# A nanobody against TraW

The target was the conjugative transfer protein TraW from Vibrio coralliirubri.

Target sequence: MLVFFDARDARQRRFASEYQNAKPIKWVLTGGSPNQMATLLKARMYFAQQGFLTEKLNITHVPAIAYQEGTRWRIDEVNVSGLLPLAREP

Starting nanobody, numbered sequentially along the chain: QVQLVESGGGLVQAGGSLRLSCAASGRSISRYTMAWFRQAPGKEREFVAAVGRSGYTLYADSVKGRFTISRDNAKNTVFLQMNSLKPEDTAVYYCAAGKLVPYLRRPESYQYWGQGTQVTVSS

In silico complex, binder last:
Amino acid sequence: MLVFFDARDARQRRFASEYQNAKPIKWVLTGGSPNQMATLLKARMYFAQQGFLTEKLNITHVPAIAYQEGTRWRIDEVNVSGLLPLAREP
Amino acid sequence: QVQLVESGGGLVQAGGSLRLSCAASGRSISRYTMAWFRQAPGKEREFVAAVGRSGYTLYADSVKGRFTISRDNAKNTVFLQMNSLKPEDTAVYYCAAGKLVPYLRRPESYQYWGQGTQVTVSS
Repeated sequence: MLVFFDARDARQRRFASEYQNAKPIKWVLTGGSPNQMATLLKARMYFAQQGFLTEKLNITHVPAIAYQEGTRWRIDEVNVSGLLPLAREP
Repeated sequence: QVQLVESGGGLVQAGGSLRLSCAASGRSISRYTMAWFRQAPGKEREFVAAVGRSGYTLYADSVKGRFTISRDNAKNTVFLQMNSLKPEDTAVYYCAAGKLVPYLRRPESYQYWGQGTQVTVSS
């Protein structure tokens, strides 16, 4: 399972911190700092190589959840506009 | 250990609106991903909408722009506002809850289910 998000967006960081589940996730950043997110998610961060992977999967909005379904990929582009962003400070 | 009870179903004319409610008991829904699924006779149960703990949402393409999922953790209740209803929306609607939901669209990702409420949209 791949999860694409922009770590510069506080609502997308909130989504990523809460979407954690039992299945292995490869976190793919479309922007923002990998070091802070790797600490928060306790996982390695990968980068979208200049939009190539997002274009190949036809990902038009992030956050996006990409997973194999048979021989095809399913892309779930979630709406985070209603989320409260993570507080910058406690 | 979570009991879910749907209500608000009924008969409505095409173009009309209904609001479904899913009352939860046993545990607070604040830590659960909540979803609506539906099943028409002779068809597989299909995903309608999901809302995460923090409020992120996903909709099936067939209902996007017409249906709105929401949650009220204080009331331990999940809602589905259904607008611009079509005969194709006729189904039994089920509320579902899951704590760790890797696949939002998949019924097997959800641990708790209601008994369903019938929605019938006449032409």

No experiment stands behind these structures or binding outcomes; all are predictions.

## CDR3 and its CDR2 neighbors

The first design carried V101P and R106S, both in CDR3, and was predicted to bind about as tightly as the starting template. Valine had grazed the target's Y19, whereas the proline backbone hydrogen-bonded to N21. Serine gave up arginine's salt bridge to target E69. Either that bridge mattered little or the changes offset each other. The template stayed.

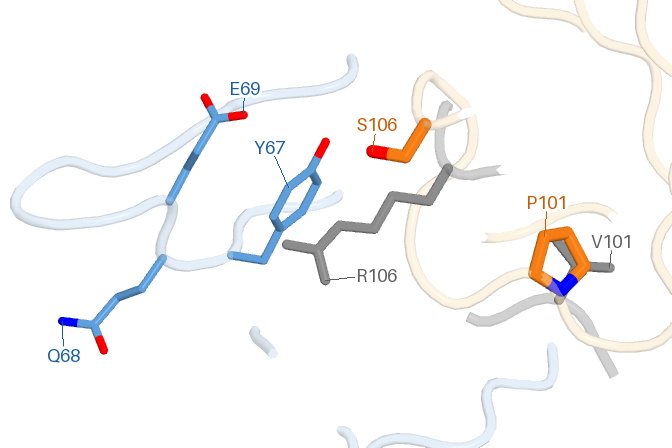
V101P and R106S near target Y67, Q68 and E69, with old side chains gray, new ones orange and target residues blue. Dashes in these pictures mark polar contacts in a single prediction; the text follows the consensus of the predictions, so the two can differ.

The predicted effect of S54Y in CDR2 with Y103D was weaker binding. Y54 lost serine's hydrogen bonds to target E18. Y103 had lain against the target's M1, K23 and Y67, and aspartate kept only Y67. It gained a salt bridge to R74 but sat near the acidic E69 and D76, where repulsion may have undone the benefit.

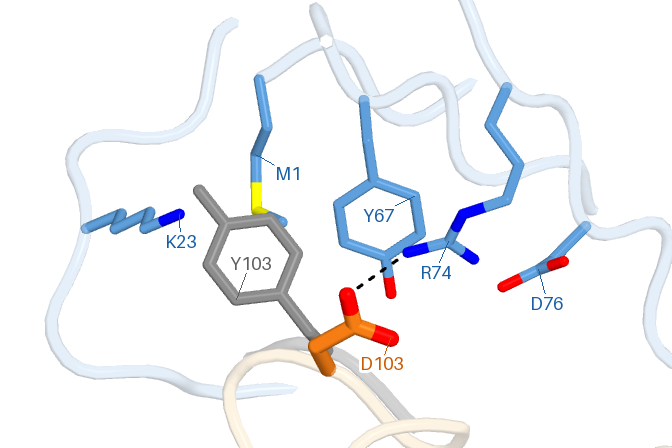
Y103D with target M1, K23, Y67, R74 and D76.

The predicted affinity conferred by P102L and R105K trailed the template's. Leucine touched more of the target, adding M1, N21 and I25, but lacked the ring that restrains a loop's backbone. Lysine kept the salt bridge to target D76 and lost contact with R74, while the binder's Y103 stopped packing on K23. A wider footprint at 102 was not enough.

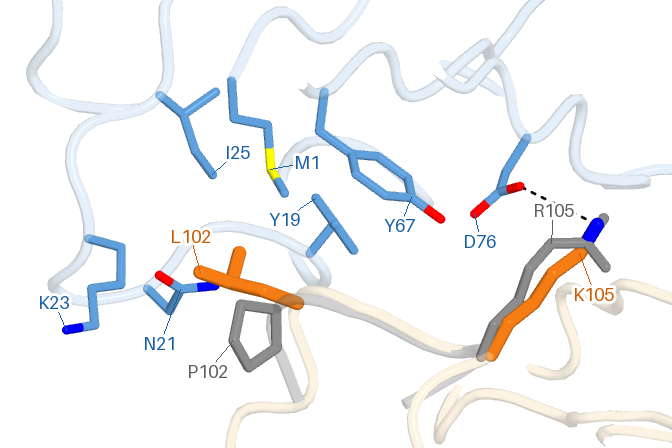
P102L and R105K with target M1, Y19, N21, K23, I25, Y67 and D76.

With R53G and L100G, the binder was expected to hold the target more tightly. R53 had hydrogen-bonded to the backbone of target E18, and L100 had rested on N21. G53 made no lasting contact and G100 only skimmed the target's Q20–A22 loop. Lost contacts do not explain a gain, though smaller residues may have let the loops settle. This design became the template.

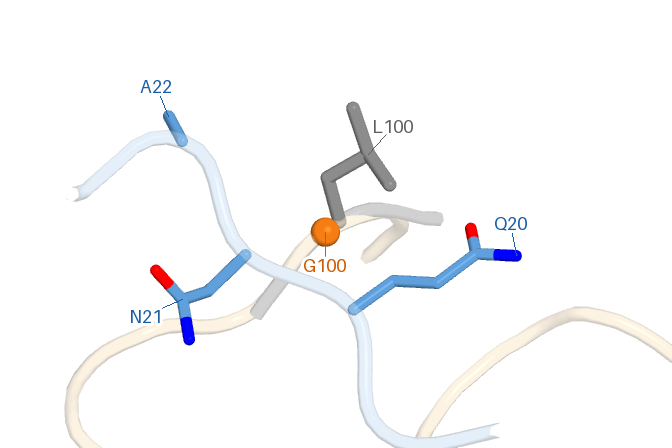
L100G beside target Q20, N21 and A22.

## The aromatic patches and the charged strands

The Y56F and Y103S design was predicted to bind less tightly than this template. At 56, phenylalanine stayed on the target's F15 and exchanged L83 for Y19 and V78, largely hydrophobic surroundings suited to a ring. S103 hydrogen-bonded to target Y67 but could not reach M1 or K23, and the binder's P102 also lost K23.

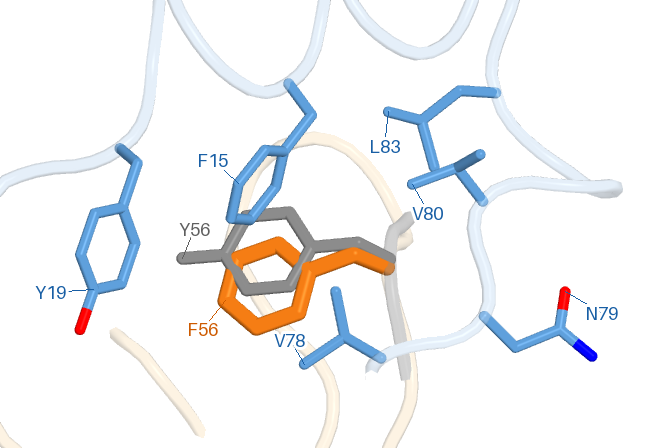
Y56F among target F15, Y19, V78, N79, V80 and L83.

The expected effect of G55K and R105A was a weaker hold. Lysine at 55 merely brushed target L83, offering little over glycine. Alanine gave up arginine's packing on the target's R74 and D76 and its salt bridge to D76, and the binder's P102 again left K23. Position 105 showed the more obvious loss, though the mutations were not separated.

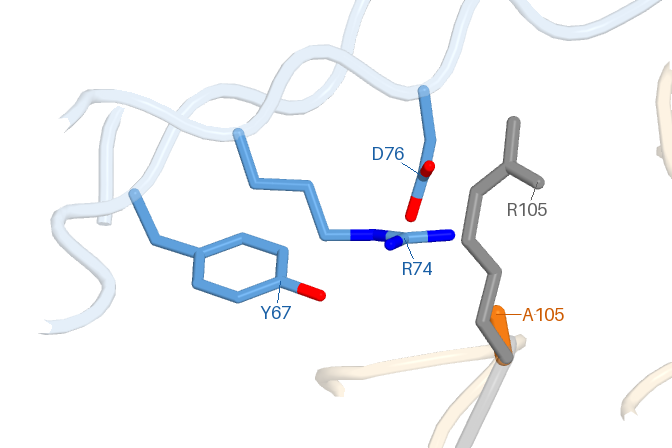
R105A facing target Y67, R74 and D76.

The computed affinity with Y56W and R105Y roughly equaled that of the template, which was retained. Tryptophan covered the target's F15, Y19 and V78. Y105 replaced the D76 salt bridge with packing on Y67 and R74 and a hydrogen bond to E69. The CDR3 backbone traded its hydrogen bond to target Y19 for bonds to N21, and Y103 left M1. A positive charge at 105 thus seemed replaceable in this combination.

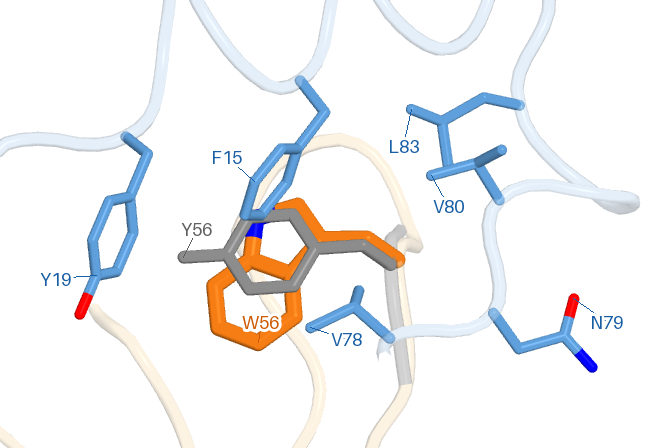
Y56W among target F15, Y19, V78, N79, V80 and L83.

## The strand edge and the helix

With T57M and L58K, the binder was predicted to bind far less well, and no reliable complex emerged. T57 had paired backbone to backbone with N79 on a target strand, and L58 had leaned on D76. Lysine might look a natural partner for that aspartate, but replacing two branched residues with long, flexible ones may have unsettled the pairing.

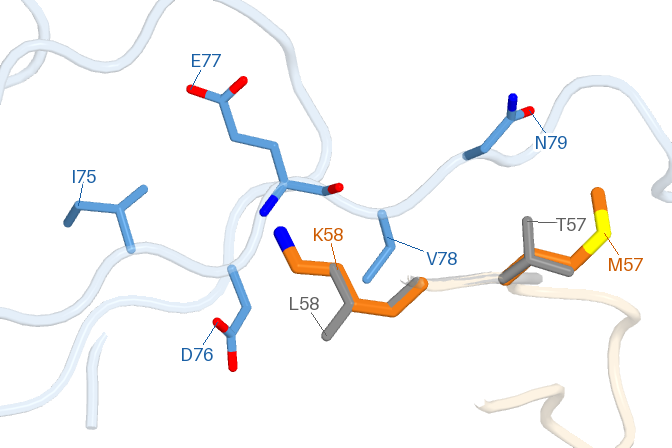
L58K and T57M, laid onto the template's pose, along target I75 to N79.

The S54R and G100T design was expected to bind less tightly. R54 touched the target's helical E18 and hydrogen-bonded to it through the backbone, but brought a positive charge close to R14. T100 packed on target N21 and A22, and the binder's G53 and Y56 picked up contacts with E18. Repulsion at 54 or renewed bulk at 100 could have outweighed these additions.

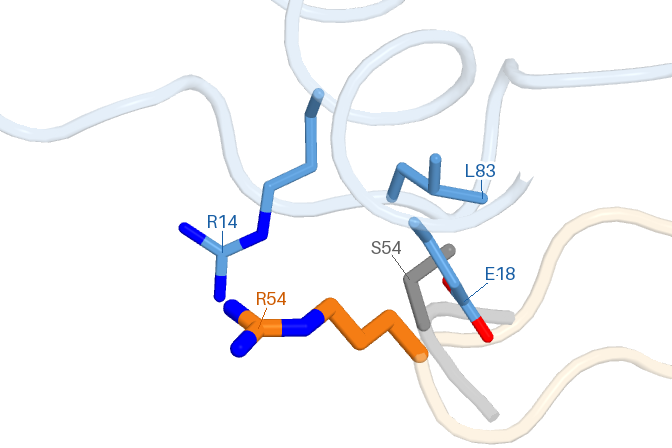
S54R with target R14, E18 and L83.

## Position 103

The predicted effect of Y103G and Q111D was much weaker binding. Neither residue at 111 held on to the target, which pointed to 103, where glycine abandoned the packing on the target's M1, K23 and Y67. Neighboring binder residues found new contacts with target Y19 and I65, while P102 lost K23. That rearrangement apparently could not replace the ring.

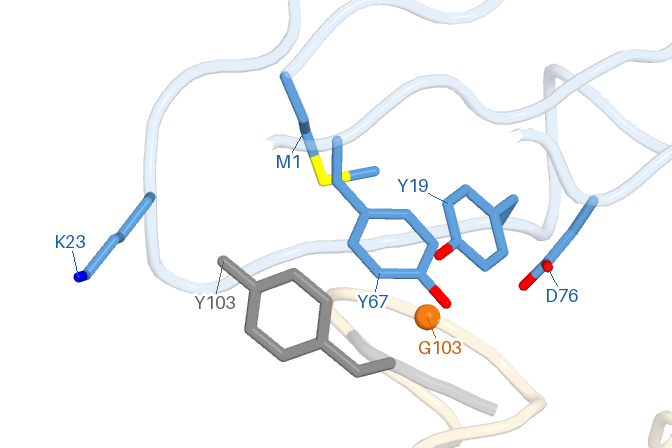
Y103G with target M1, Y19, K23, Y67 and D76.

## CDR2 at positions 54 to 57

The modelled affinity with S54G and Y56F about matched the template's, so neither was kept. Glycine shed serine's packing on the target's R14, E18 and L83 and made a backbone hydrogen bond to E18. F56 again lay on target F15, Y19 and V78. Its apparent harmlessness here suggested that Y103S had caused the earlier decline.

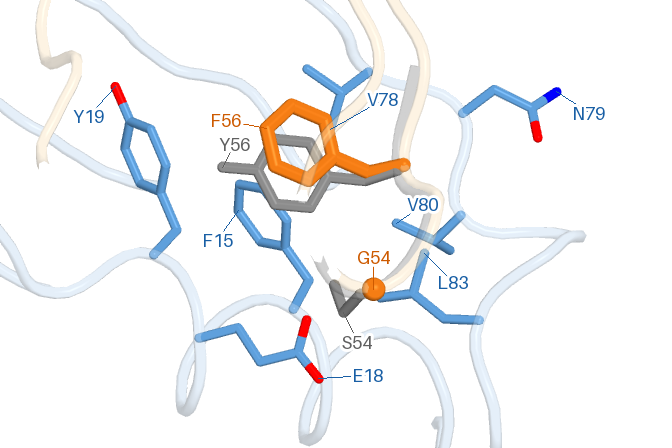
Y56F and S54G with target F15, E18, Y19, V78, N79, V80 and L83.

With S54G and T57I, the binder was predicted to grip the target more tightly. G54 again hydrogen-bonded to target E18 through its backbone, and I57 preserved the backbone pairing with N79. Isoleucine, like threonine, is β-branched and suits an extended chain. Comparison with the previous design hinted that T57I helped, but it added no contact and was never tried alone. Both mutations entered the template.

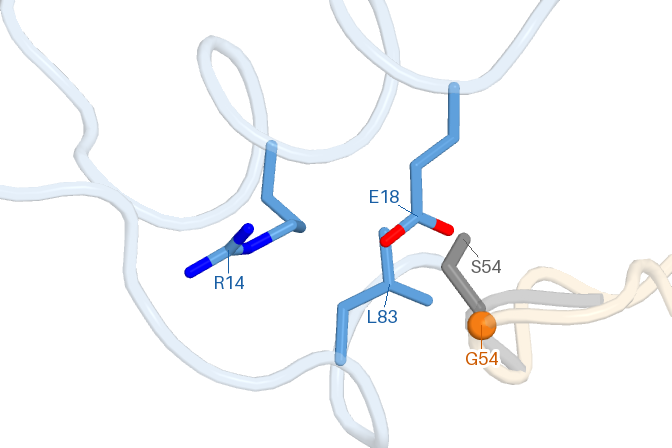
S54G with target R14, E18 and L83.

## Positions 101 to 106 and their CDR2 partners

The V101Y and R105W design was predicted to bind far less tightly than the updated template and had no dependable pose. V101 had only skirted the target's Y19–N21 loop, while R105 had formed the salt bridge to D76. Since tyrosine had been accommodated at 105, losing the charge seemed an incomplete explanation; two bulky rings may have crowded CDR3.

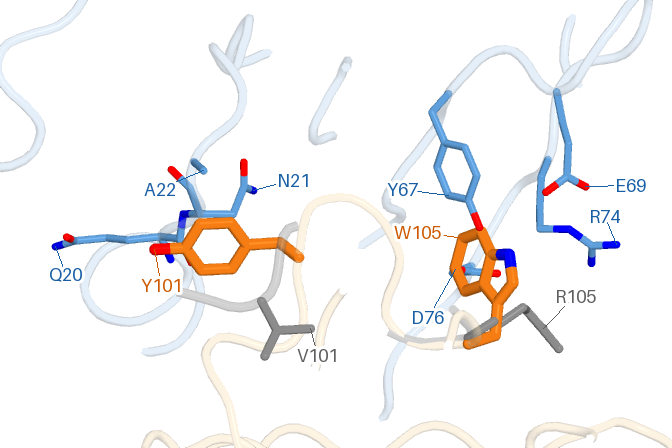
R105W and V101Y, laid onto the template's pose, near target Q20, N21, A22, Y67, E69, R74 and D76.

The computed effect of G54S and R106P was a large drop in binding. The restored serine hydrogen-bonded to target E18 and touched L83, which the binder's Y56 no longer reached. Proline removed the salt bridge to target E69. Because an earlier design had absorbed that loss, proline's constraint on the backbone, or the reversal at 54, may have contributed.

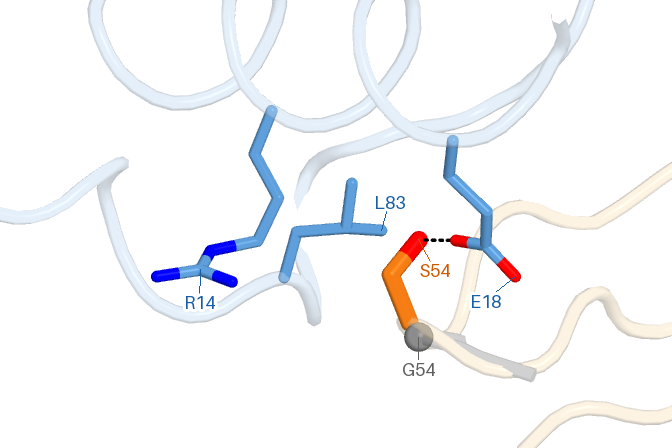
G54S with target R14, E18 and L83.

The predicted affinity with Y103W and L104A fell far below the template's, with no convincing placement on the target. Tryptophan may have been too large for tyrosine's site among the target's M1, K23 and Y67. L104 had only grazed target I65 and V78, but could have been supporting the loop's shape.

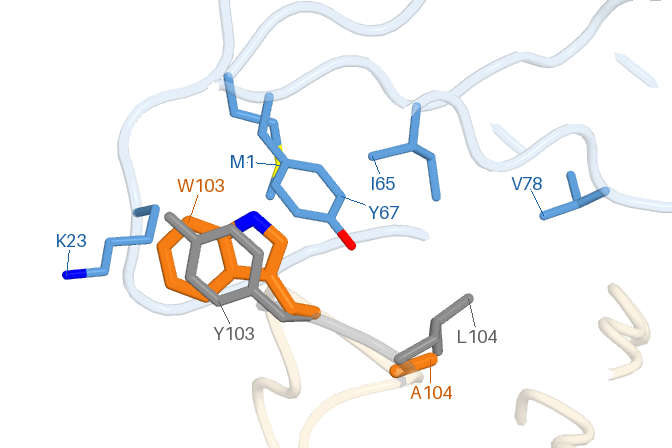
Y103W and L104A, laid onto the template's pose, with target M1, K23, I65, Y67 and V78.

With Y56M and Y103I, the binder was expected to bind much more weakly, and its position was again uncertain. The design removed one ring from the target's F15, Y19 and L83 and another from M1, K23 and Y67. Both replacements were hydrophobic, suggesting that one or both sites needed a ring's flat shape as well.

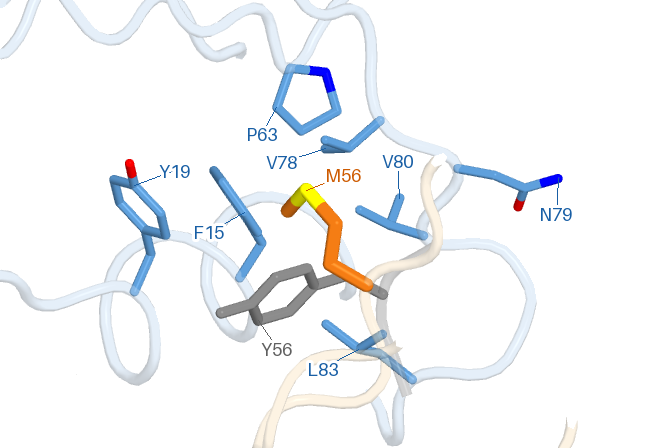
Y56M, laid onto the template's pose, with target F15, Y19, P63, V78, N79, V80 and L83.

## Positions 55, 58 and the CDR3 core

The G55V and R106I design was predicted to bind far less tightly. V55 made only glancing contact with the target's N79 and G82, and I106 reduced the E69 salt bridge to a faint touch. Glycine can adopt turn geometries that valine resists, so strain in CDR2 was a possible cause alongside the change at 106.

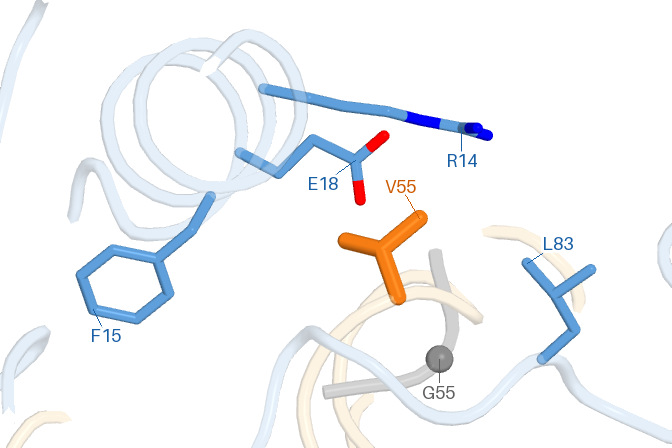
G55V with target R14, F15, E18 and L83.

The predicted effect of Y103F and L104V was much weaker binding, without a trustworthy pose. Phenylalanine kept the ring that had met the target's M1, K23 and Y67 but lacked its hydroxyl. Valine shortened the side chain near target I65 and V78. Either the hydroxyl or the leucine may have mattered more than its contacts implied.

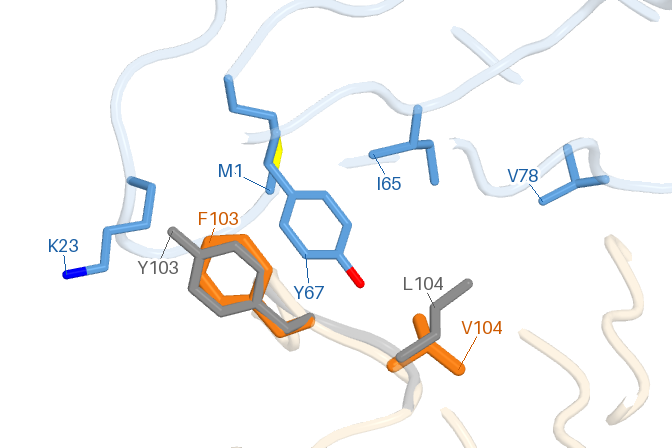
Y103F and L104V, laid onto the template's pose, with target M1, K23, I65, Y67 and V78.

The computed affinity with G55V and L58F lagged far behind the template's, and no clear binding mode was found. G55 had sat lightly against the target's N79 and L83, and L58 against D76. Added bulk on both sides of the binder's I57 may have disturbed its pairing with target N79.

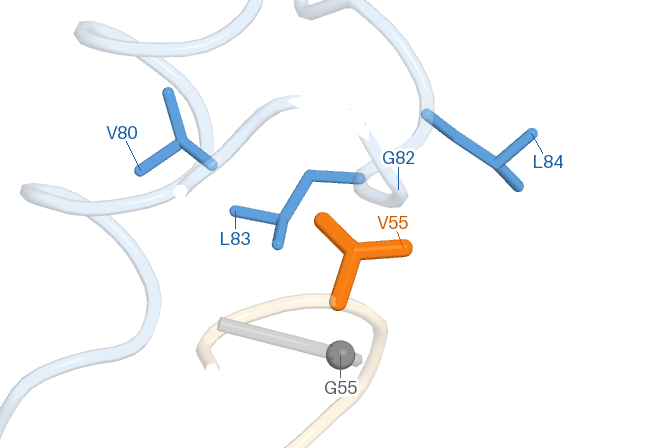
G55V, laid onto the template's pose, near target V80, G82, L83 and L84.

## What TraW wants from a binder

The best design carried R53G, S54G, T57I and L100G. It was predicted to bind far better than the starting nanobody, with a confidently modelled interface.

Final sequence: QVQLVESGGGLVQAGGSLRLSCAASGRSISRYTMAWFRQAPGKEREFVAAVGGGGYILYADSVKGRFTISRDNAKNTVFLQMNSLKPEDTAVYYCAAGKGVPYLRRPESYQYWGQGTQVTVSS

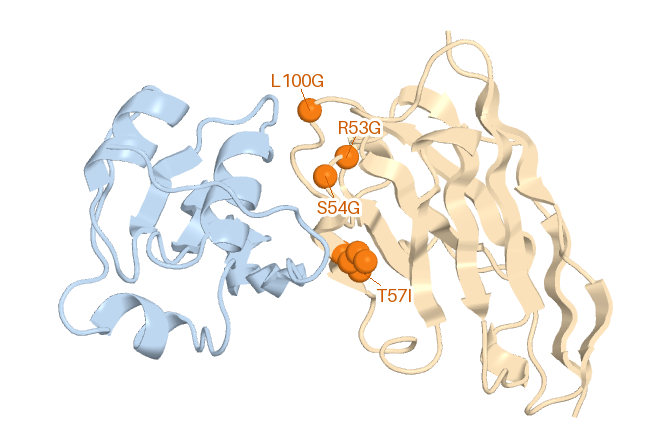
The whole final complex, with the target pale blue, the binder pale orange and side chains that differ from the start as orange spheres.

Because mutations came in pairs, these preferences are inferences. In CDR2, the predictions favored an aromatic residue at 56 against the target's F15, Y19 and L83, with phenylalanine and tryptophan apparently tolerated in place of tyrosine. They favored backbone hydrogen bonds from G54 to target E18 and from a β-branched residue at 57 to target N79, with L58 resting on D76.

In CDR3, they favored P102 against the target's Y19–K23 loop and tyrosine at 103 against M1, K23 and Y67. Every design that replaced Y103 was predicted to fare worse. Arginines at 105 and 106 supplied salt bridges to target D76 and E69, although each was replaced once without a net predicted cost.

Around these anchors, the predictions favored glycine at 53, 54, 55 and 100, and leucine left at 104. They argued against bulk at 55, a positive charge near target R14, an acid at 103 and proline at 106. More contacts were no guarantee of improvement: the predicted gains came mostly with smaller side chains beside preserved anchors.